Q: The target is the EH domain of EH domain-containing and endocytosis protein 1 from Saccharomyces cerevisiae: KKQQFDAIFDSLDKQHAGSLSSAVLVPFFLSSRLNQETLATIWDLADIHNNAEFTKLEFAIAMFLIQKKNAGVELPDVIPNELLQSPALG

The starting binder is a nanobody: QLQLVESGGGLVQAGGSMRLSCAASGSIDKLRIGWHRQAPGKQRELVAAIFLEMLIYDDSVKGRFTISRDNTKNTVYLQMNSLKVEDTAVYYCARLSRGGRRDEYWGQGTQVTVSS

Backbone model:
């Protein structure tokens, strides 16, 4: 749920920058036990702004995809528009 | 335009080591850069890639090859150890597109030949 992901984002964003860098995010995501190729793919899908820094929305998308992959669901080729506007992430 | 230039190939005996360099004309710290290879009569295949702090390896090279990056020199390296005759190929450096599939640059490559 996006509210839970936002709370995690806020705990990681100690400088209140409104975005998280890969230096913070990659170690955090590696704790998910997914291999690095899968995490790179999730990163590419979630990084809407293509700048290697995640807003709360991008972080929530990445967390959602990590949870789905951990549950055995295959990753999409592109982020569906309905996911970007999903109540489950809202 | 970003340009990538490979160097460091040559002839080496099986079991030996070699390091390839991929010099970029601009910043690479946020780019997904990969090494591909093409052996005679085969299709080009991804060998290793580096993206941010993440390192990706084909299973055939895990434990033997190491990809690394020096952002101050805008250079990506491929350290190849315990080389096998099967590693003989032309090695290409490429910027990989989002999703890891589309190639934006394929230079002339550098020949690596592993002799028995």
């Amino acid at each position: 749920k996006k509210q839970q992901f936002d709370a995690i984002f806020d705990s990681l964003d100690k400088q209140h920058a409104g975005s998280l860098s890969s230096a913070v995010l990659v170690p955090f995501f590696l704790s998910s036990r997914l291999n690095q190729e899968t995490l790179a793919t999730i990163w590419d899908l979630a990084d809407i702004h293509n700048n290697a820094e995640f807003t709360k929305l991008e972080f929530a998308i990445a967390m959602f995809l990590i949870q789905k992959k951990n549950a055995g669901v295959e990753l999409p080729d592109v982020i569906p528009n309905e996911l970007l506007q999903s109540p489950a992430l809202g | 335009q970003l340009q990538l230039v490979e160097s460091g190939g040559g002839l080496v005996q099986a079991g030996g080591s070699m390091r390839l360099s991929c010099a970029a004309s601009g910043s690479i710290d946020k780019l997904r850069i990969g090494w591909h290879r093409q052996a005679p009569g085969k299709q080009r295949e991804l060998v290793a890639a580096i993206f941010l702090e993440m390192l990706i390896y084909d299973d055939s090279v895990k434990g033997r090859f190491t990809i690394s990056r020096d952002n101050t020199k805008n250079t990506v390296y491929l350290q190849m150890n315990s080389l096998k005759v099967e590693d003989t190929a032309v090695y290409y450096c490429a910027r990989l597109s989002r999703g890891g599939r589309r190639d934006e640059y394929w230079g002339q490559g550098t020949q690596v030949t592993v002799s028995s």

How does it sit on the target?

A: It has no reliably predicted placement. All structures and binding effects here are computed by a model, not measured. Residues are numbered sequentially along each chain, without an antibody scheme.

Q: Will the target be bound less tightly after p.Lys30Phe, in the binder's CDR1 loop?

A: Yes, less tightly, by prediction. Neither version settles into a trustworthy pose, so no contacts explain why.

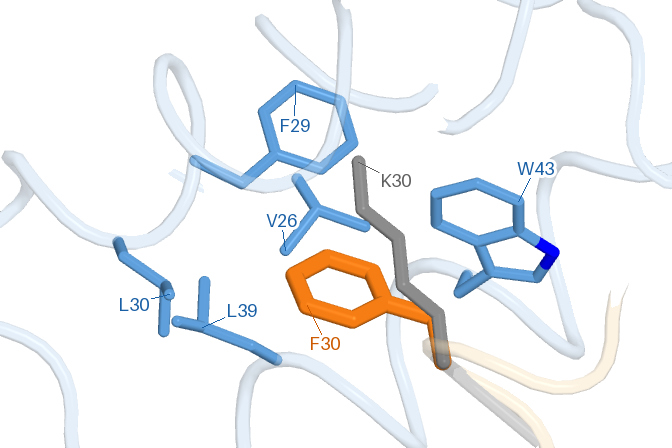
The p.Lys30Phe site near target Val26, Phe29 and Trp43, with the old binder overlaid on the new pose (old side chain gray, new orange, target blue). These views use one predicted model apiece and draw its polar contacts as dashes; the text goes by what most predictions agree on, which may be fewer bonds.

Q: Describe the predicted binding consequence of p.Leu52Gln, in CDR2.

A: Decline. The placement stays uncertain, and the starting design remains the incumbent, the best so far, on which each variant is built.

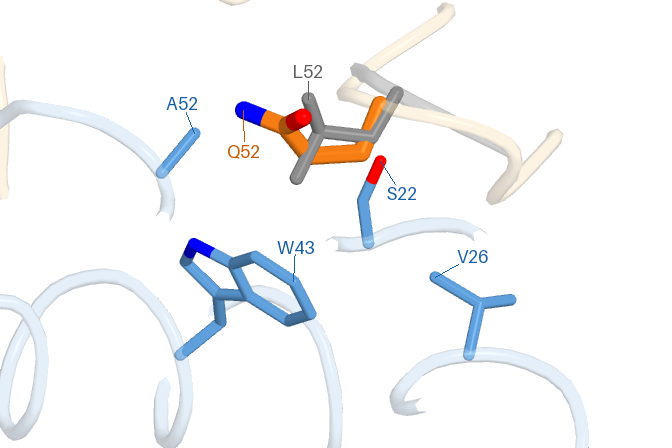
The p.Leu52Gln site with target Ser22, Val26, Trp43 and Ala52.

Q: What's the binding outcome of p.Lys30Asn/p.Phe51Lys/p.Met54Phe, spanning both loops?

A: A large predicted improvement, giving a new incumbent with a defined pose. Asn30 hydrogen-bonds to target Asp47 and Asn50 and touches target Ala52. Lys51 rests against target Ala40 and forms a salt bridge with target Asp44. Phe54 lies among target Val26, Leu30, Gln36, Leu39, Ala40 and Trp43, a mostly hydrophobic helical surface that plausibly suits an aromatic ring. This variant alone cannot apportion the credit.

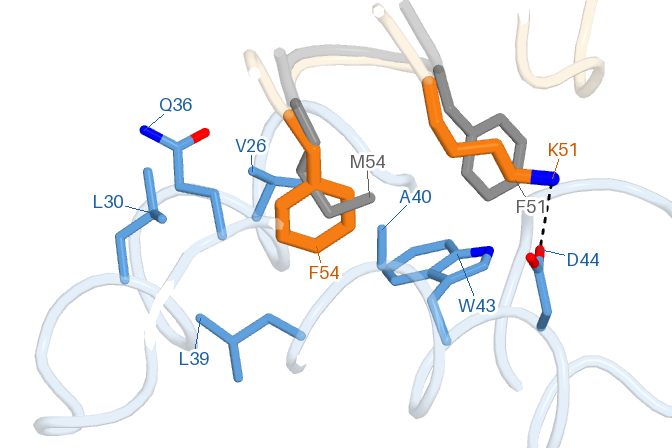
The p.Phe51Lys/p.Met54Phe sites with target Val26, Leu39, Ala40, Trp43 and Asp44.

Q: Binder Leu31 in CDR1, and Leu96 and Glu104 in CDR3, lack steady target contacts. What does p.Leu31Tyr/p.Leu96Ala/p.Glu104Asp do to affinity?

A: Nothing meaningful; predicted affinity holds steady, and the incumbent stays. The replacements make no lasting contact either, and gains and losses elsewhere may cancel.

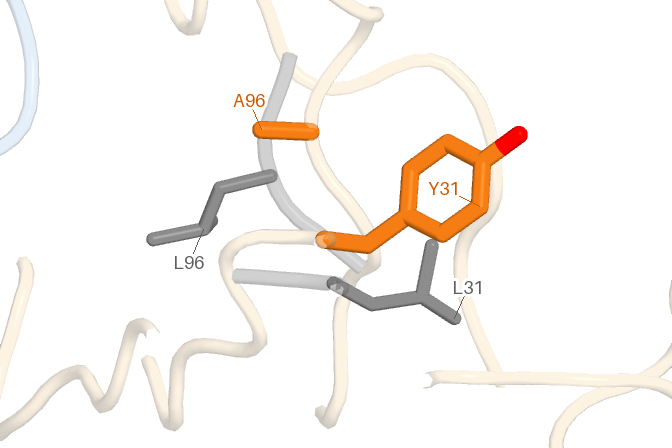
The p.Leu31Tyr/p.Leu96Ala sites, with no target residue close enough to show.

Q: Binder Asn30 and Lys51 make those polar bonds, while CDR3's Asp103 has no stable partner. Does p.Asn30Lys/p.Lys51Phe/p.Asp103Trp improve binding, or is it a liability?

A: Neither; it's predicted to be neutral and is not kept. Lys30 touches only target Ala52, while Phe51 trades the salt bridge for packing against target Ala40, Trp43 and Asp44. That packing, or Trp103, may offset the lost bonds.

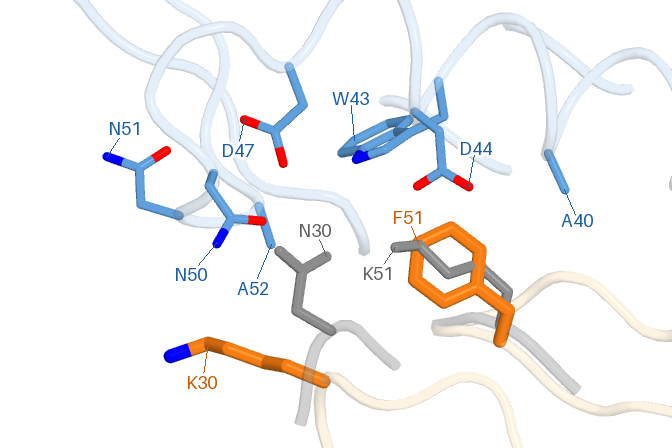
The p.Asn30Lys/p.Lys51Phe sites with target Trp43, Asp44, Asp47 and Asn50.

Q: How does p.Asp103Phe alone look for binding, at that unengaged position?

A: Promising: predicted binding improves, and this becomes the incumbent. Phe103 has no steady target partner either, so contacts don't explain the gain. Removing a negative charge might help against this acidic site.

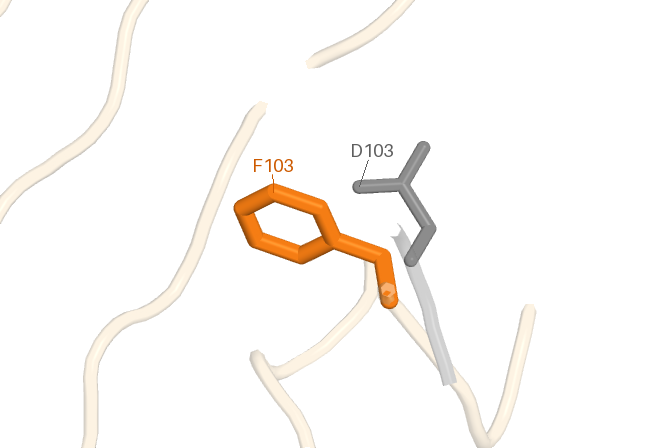
The p.Asp103Phe site, with no target residue within drawing range.

Q: Binder Phe54 covers target Val26, Leu30, Leu39, Ala40 and Trp43. Will the target be bound less tightly after p.Phe54Met?

A: Yes, far less tightly in the prediction, so Phe54 stays. Methionine no longer reaches target Val26 and Leu30, and binder Glu53 loses its hydrogen bond to target Ser22. A broad, rigid ring apparently fills this patch better than a flexible chain.

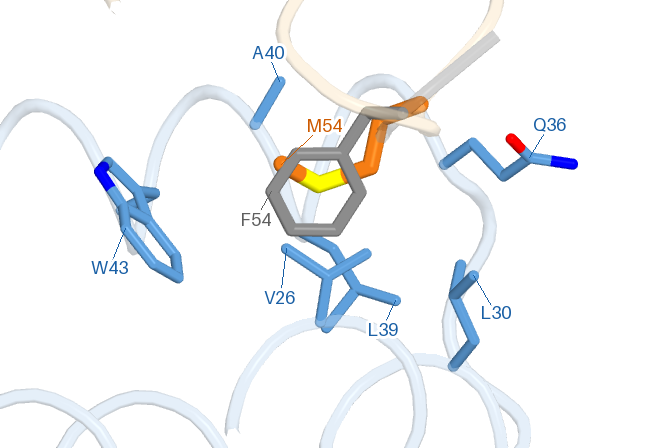
The p.Phe54Met site with target Val26, Leu30, Leu39 and Trp43.

Q: Take p.Asn30Lys/p.Lys51His/p.Phe54Met, which replaces the binder's partners for target Asn50, Asp44 and the hydrophobic patch. Describe its predicted binding consequence.

A: Decline. It is a large one, and the variant is dropped. No dependable pose remains. Losing Phe54 probably contributes, but histidine's effect cannot be separated.

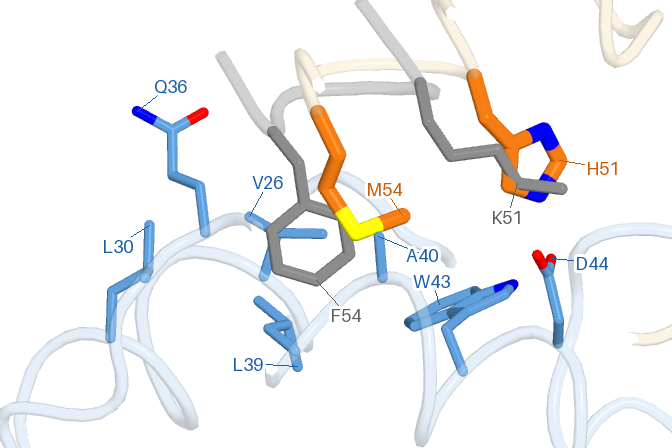
The p.Lys51His/p.Phe54Met sites with target Val26, Ala40, Trp43 and Asp44.

Q: Binder Asn30 hydrogen-bonds to the target loop at Asp47 and Asn50. What's the binding outcome of p.Asn30Lys alone?

A: A predicted reduction, so Asn30 stays. Lysine lies against target Asn51 and Ala52 without those bonds, and new contacts from binder Arg98 don't compensate. The short amide likely matches this loop better.

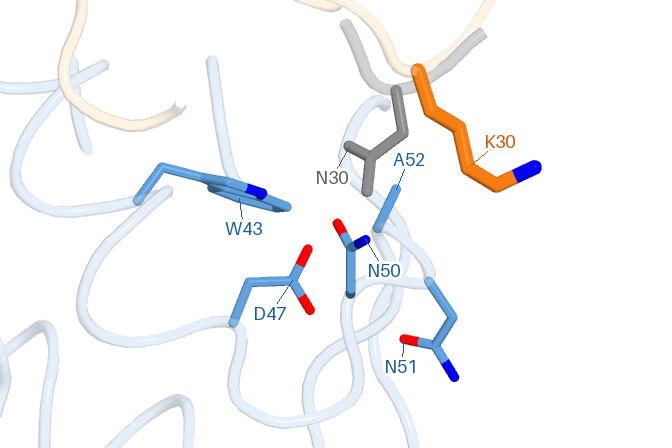
The p.Asn30Lys site with target Asp47, Asn50, Asn51 and Ala52.

Q: In CDR2, Leu55 hydrogen-bonds through its backbone to target Gln36. What does p.Leu55Gln do to the binder's affinity?

A: Lowers it, as modelled, and the incumbent stands. The backbone bond survives, but binder Arg32 and Leu52 lose their packing against target Ala40 and Ala52, respectively. Leucine may help position the binding loops.

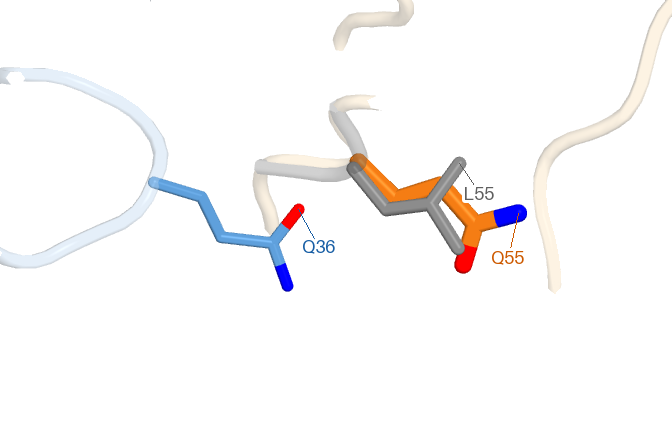
The p.Leu55Gln site with target Gln36.

Q: In CDR1, Arg32 forms a salt bridge with target Asp44, touches target Ala40 and bonds to its backbone. Binder Leu96 grazes that same aspartate, and binder Asp29 has no steady contact. Does p.Asp29Ser/p.Arg32Ala/p.Leu96Ala improve binding, or is it a liability?

A: It's a predicted liability and is set aside. None of the new residues holds the target, and binder Asn30 loses its bond to target Asp47. Removing the arginine's charge pairing is the likeliest cause, though it isn't isolated.

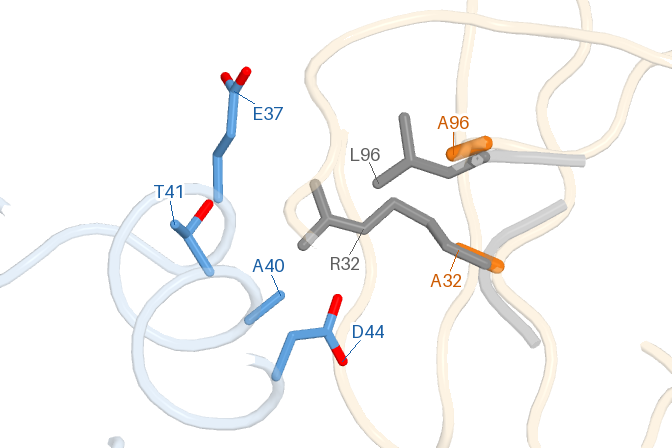
The p.Arg32Ala/p.Leu96Ala sites with target Glu37, Ala40, Thr41 and Asp44.

Q: In CDR3, Arg98 hydrogen-bonds to target Asn50. How does p.Arg98Pro look for binding?

A: Unremarkable, with predicted binding unchanged, so the incumbent keeps Arg98. Proline makes no persistent contact, which suggests that bond is dispensable.

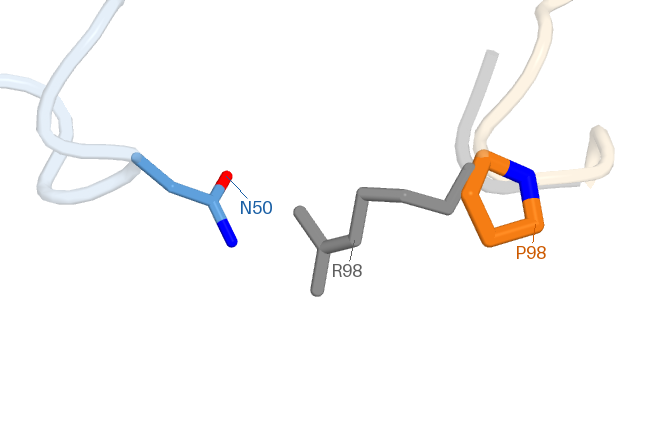
The p.Arg98Pro site with target Asn50.

Q: Of binder Asp29, Leu96 and Phe103, only Leu96 brushes the target. Will the target be bound less tightly after p.Asp29Ser/p.Leu96Ala/p.Phe103Trp?

A: No, slightly more tightly by prediction, making this the incumbent. None of the three makes steady contact. Binder Arg98 gains bonds to the backbone of target Asp44 and Asp47, while binder Asn30 loses its bond to the latter, so any benefit seems indirect. Ser29 and Ala96 are tolerated here, which further implicates p.Arg32Ala in the earlier decline.

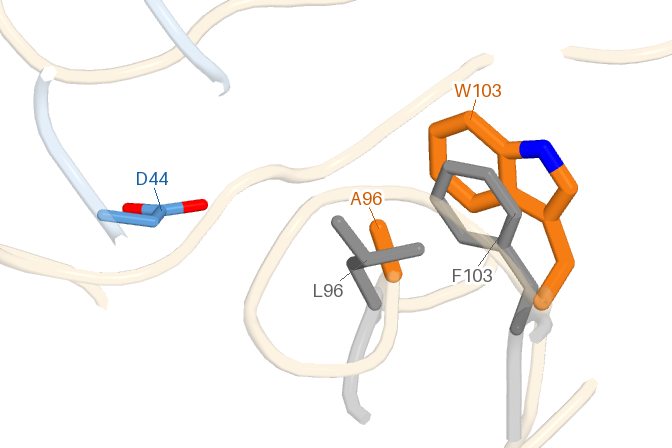
The p.Leu96Ala/p.Phe103Trp sites with target Asp44.

Q: Binder Arg32 now engages target Thr41 and Asp44, Phe54 covers the hydrophobic patch, and Arg98 has those backbone bonds. Describe the predicted binding consequence of p.Arg32Phe/p.Phe54Glu/p.Arg98His.

A: Decline. The drop is large, no credible pose survives, and the incumbent holds. Putting a carboxylate on a hydrophobic patch while removing two arginines from an acidic surface is probably costly, though the substitutions' shares are unknown.

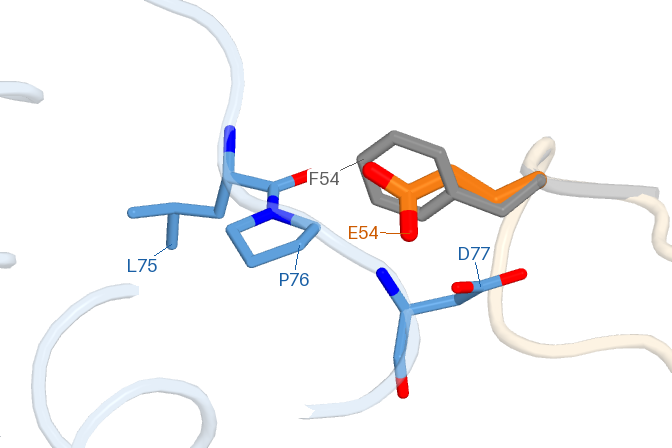
The p.Phe54Glu site near target Leu75, Pro76 and Asp77, with the old binder overlaid on the new pose.

Q: Binder Leu31, Ile33 and Glu104 have no regular target partners. What's the binding outcome of p.Leu31Tyr/p.Ile33Val/p.Glu104Asp?

A: A predicted reduction, so it is not adopted. The replacements stay unengaged, but binder Leu52 loses contact with target Ala52, and binder Arg98 with target Asp44. Tyr31 and Asp104 appeared in a neutral variant, so the smaller Val33 may support the loops less well, although the backgrounds differ.

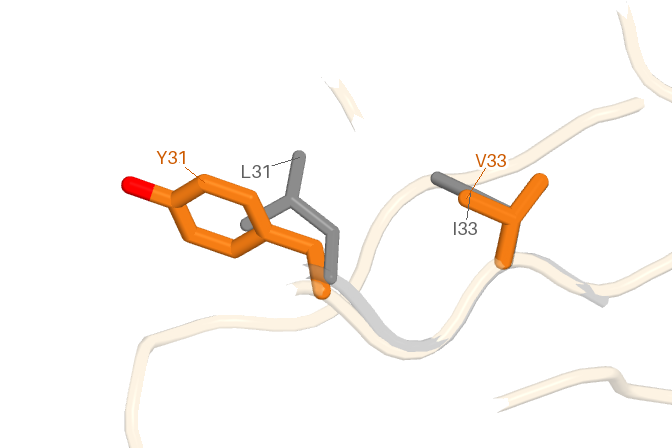
The p.Leu31Tyr/p.Ile33Val sites, with no target residue near enough to draw.

Q: Which design is best overall?

A: The one carrying p.Asp29Ser/p.Lys30Asn/p.Phe51Lys/p.Met54Phe/p.Leu96Ala/p.Asp103Trp. It has a confidently modelled interface and far better predicted binding than the start: QLQLVESGGGLVQAGGSMRLSCAASGSISNLRIGWHRQAPGKQRELVAAIKLEFLIYDDSVKGRFTISRDNTKNTVYLQMNSLKVEDTAVYYCARASRGGRRWEYWGQGTQVTVSS

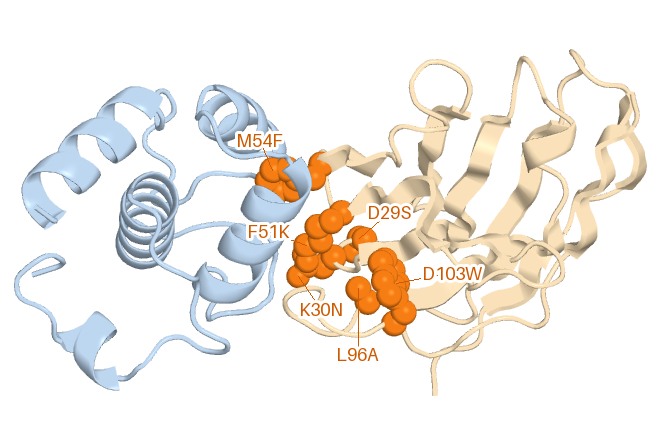
The final complex, target pale blue and binder pale orange, with side chains that differ from the start as orange spheres.

Q: What does this target want from a binder?

A: The predictions most clearly favor an aromatic ring at binder position 54, covering target Val26, Leu30, Leu39, Ala40 and Trp43, with binder Leu52 packing alongside. They also favor a short hydrogen-bonding amide at binder position 30 for target Asn50, and probably Arg32 to pair with target Asp44. Binder Lys51 shares that aspartate, though its charge is not shown to be essential.

Without any steady target contact, an aromatic residue at binder position 103 is favored over aspartate. Binder Arg98 makes several bonds, yet was replaceable in an earlier incumbent. The predictions argue against methionine at 54, lysine at 30 and glutamine at 52 or 55 in the binder and, less certainly, against an acidic residue at 54 or shortening Arg32 or Ile33.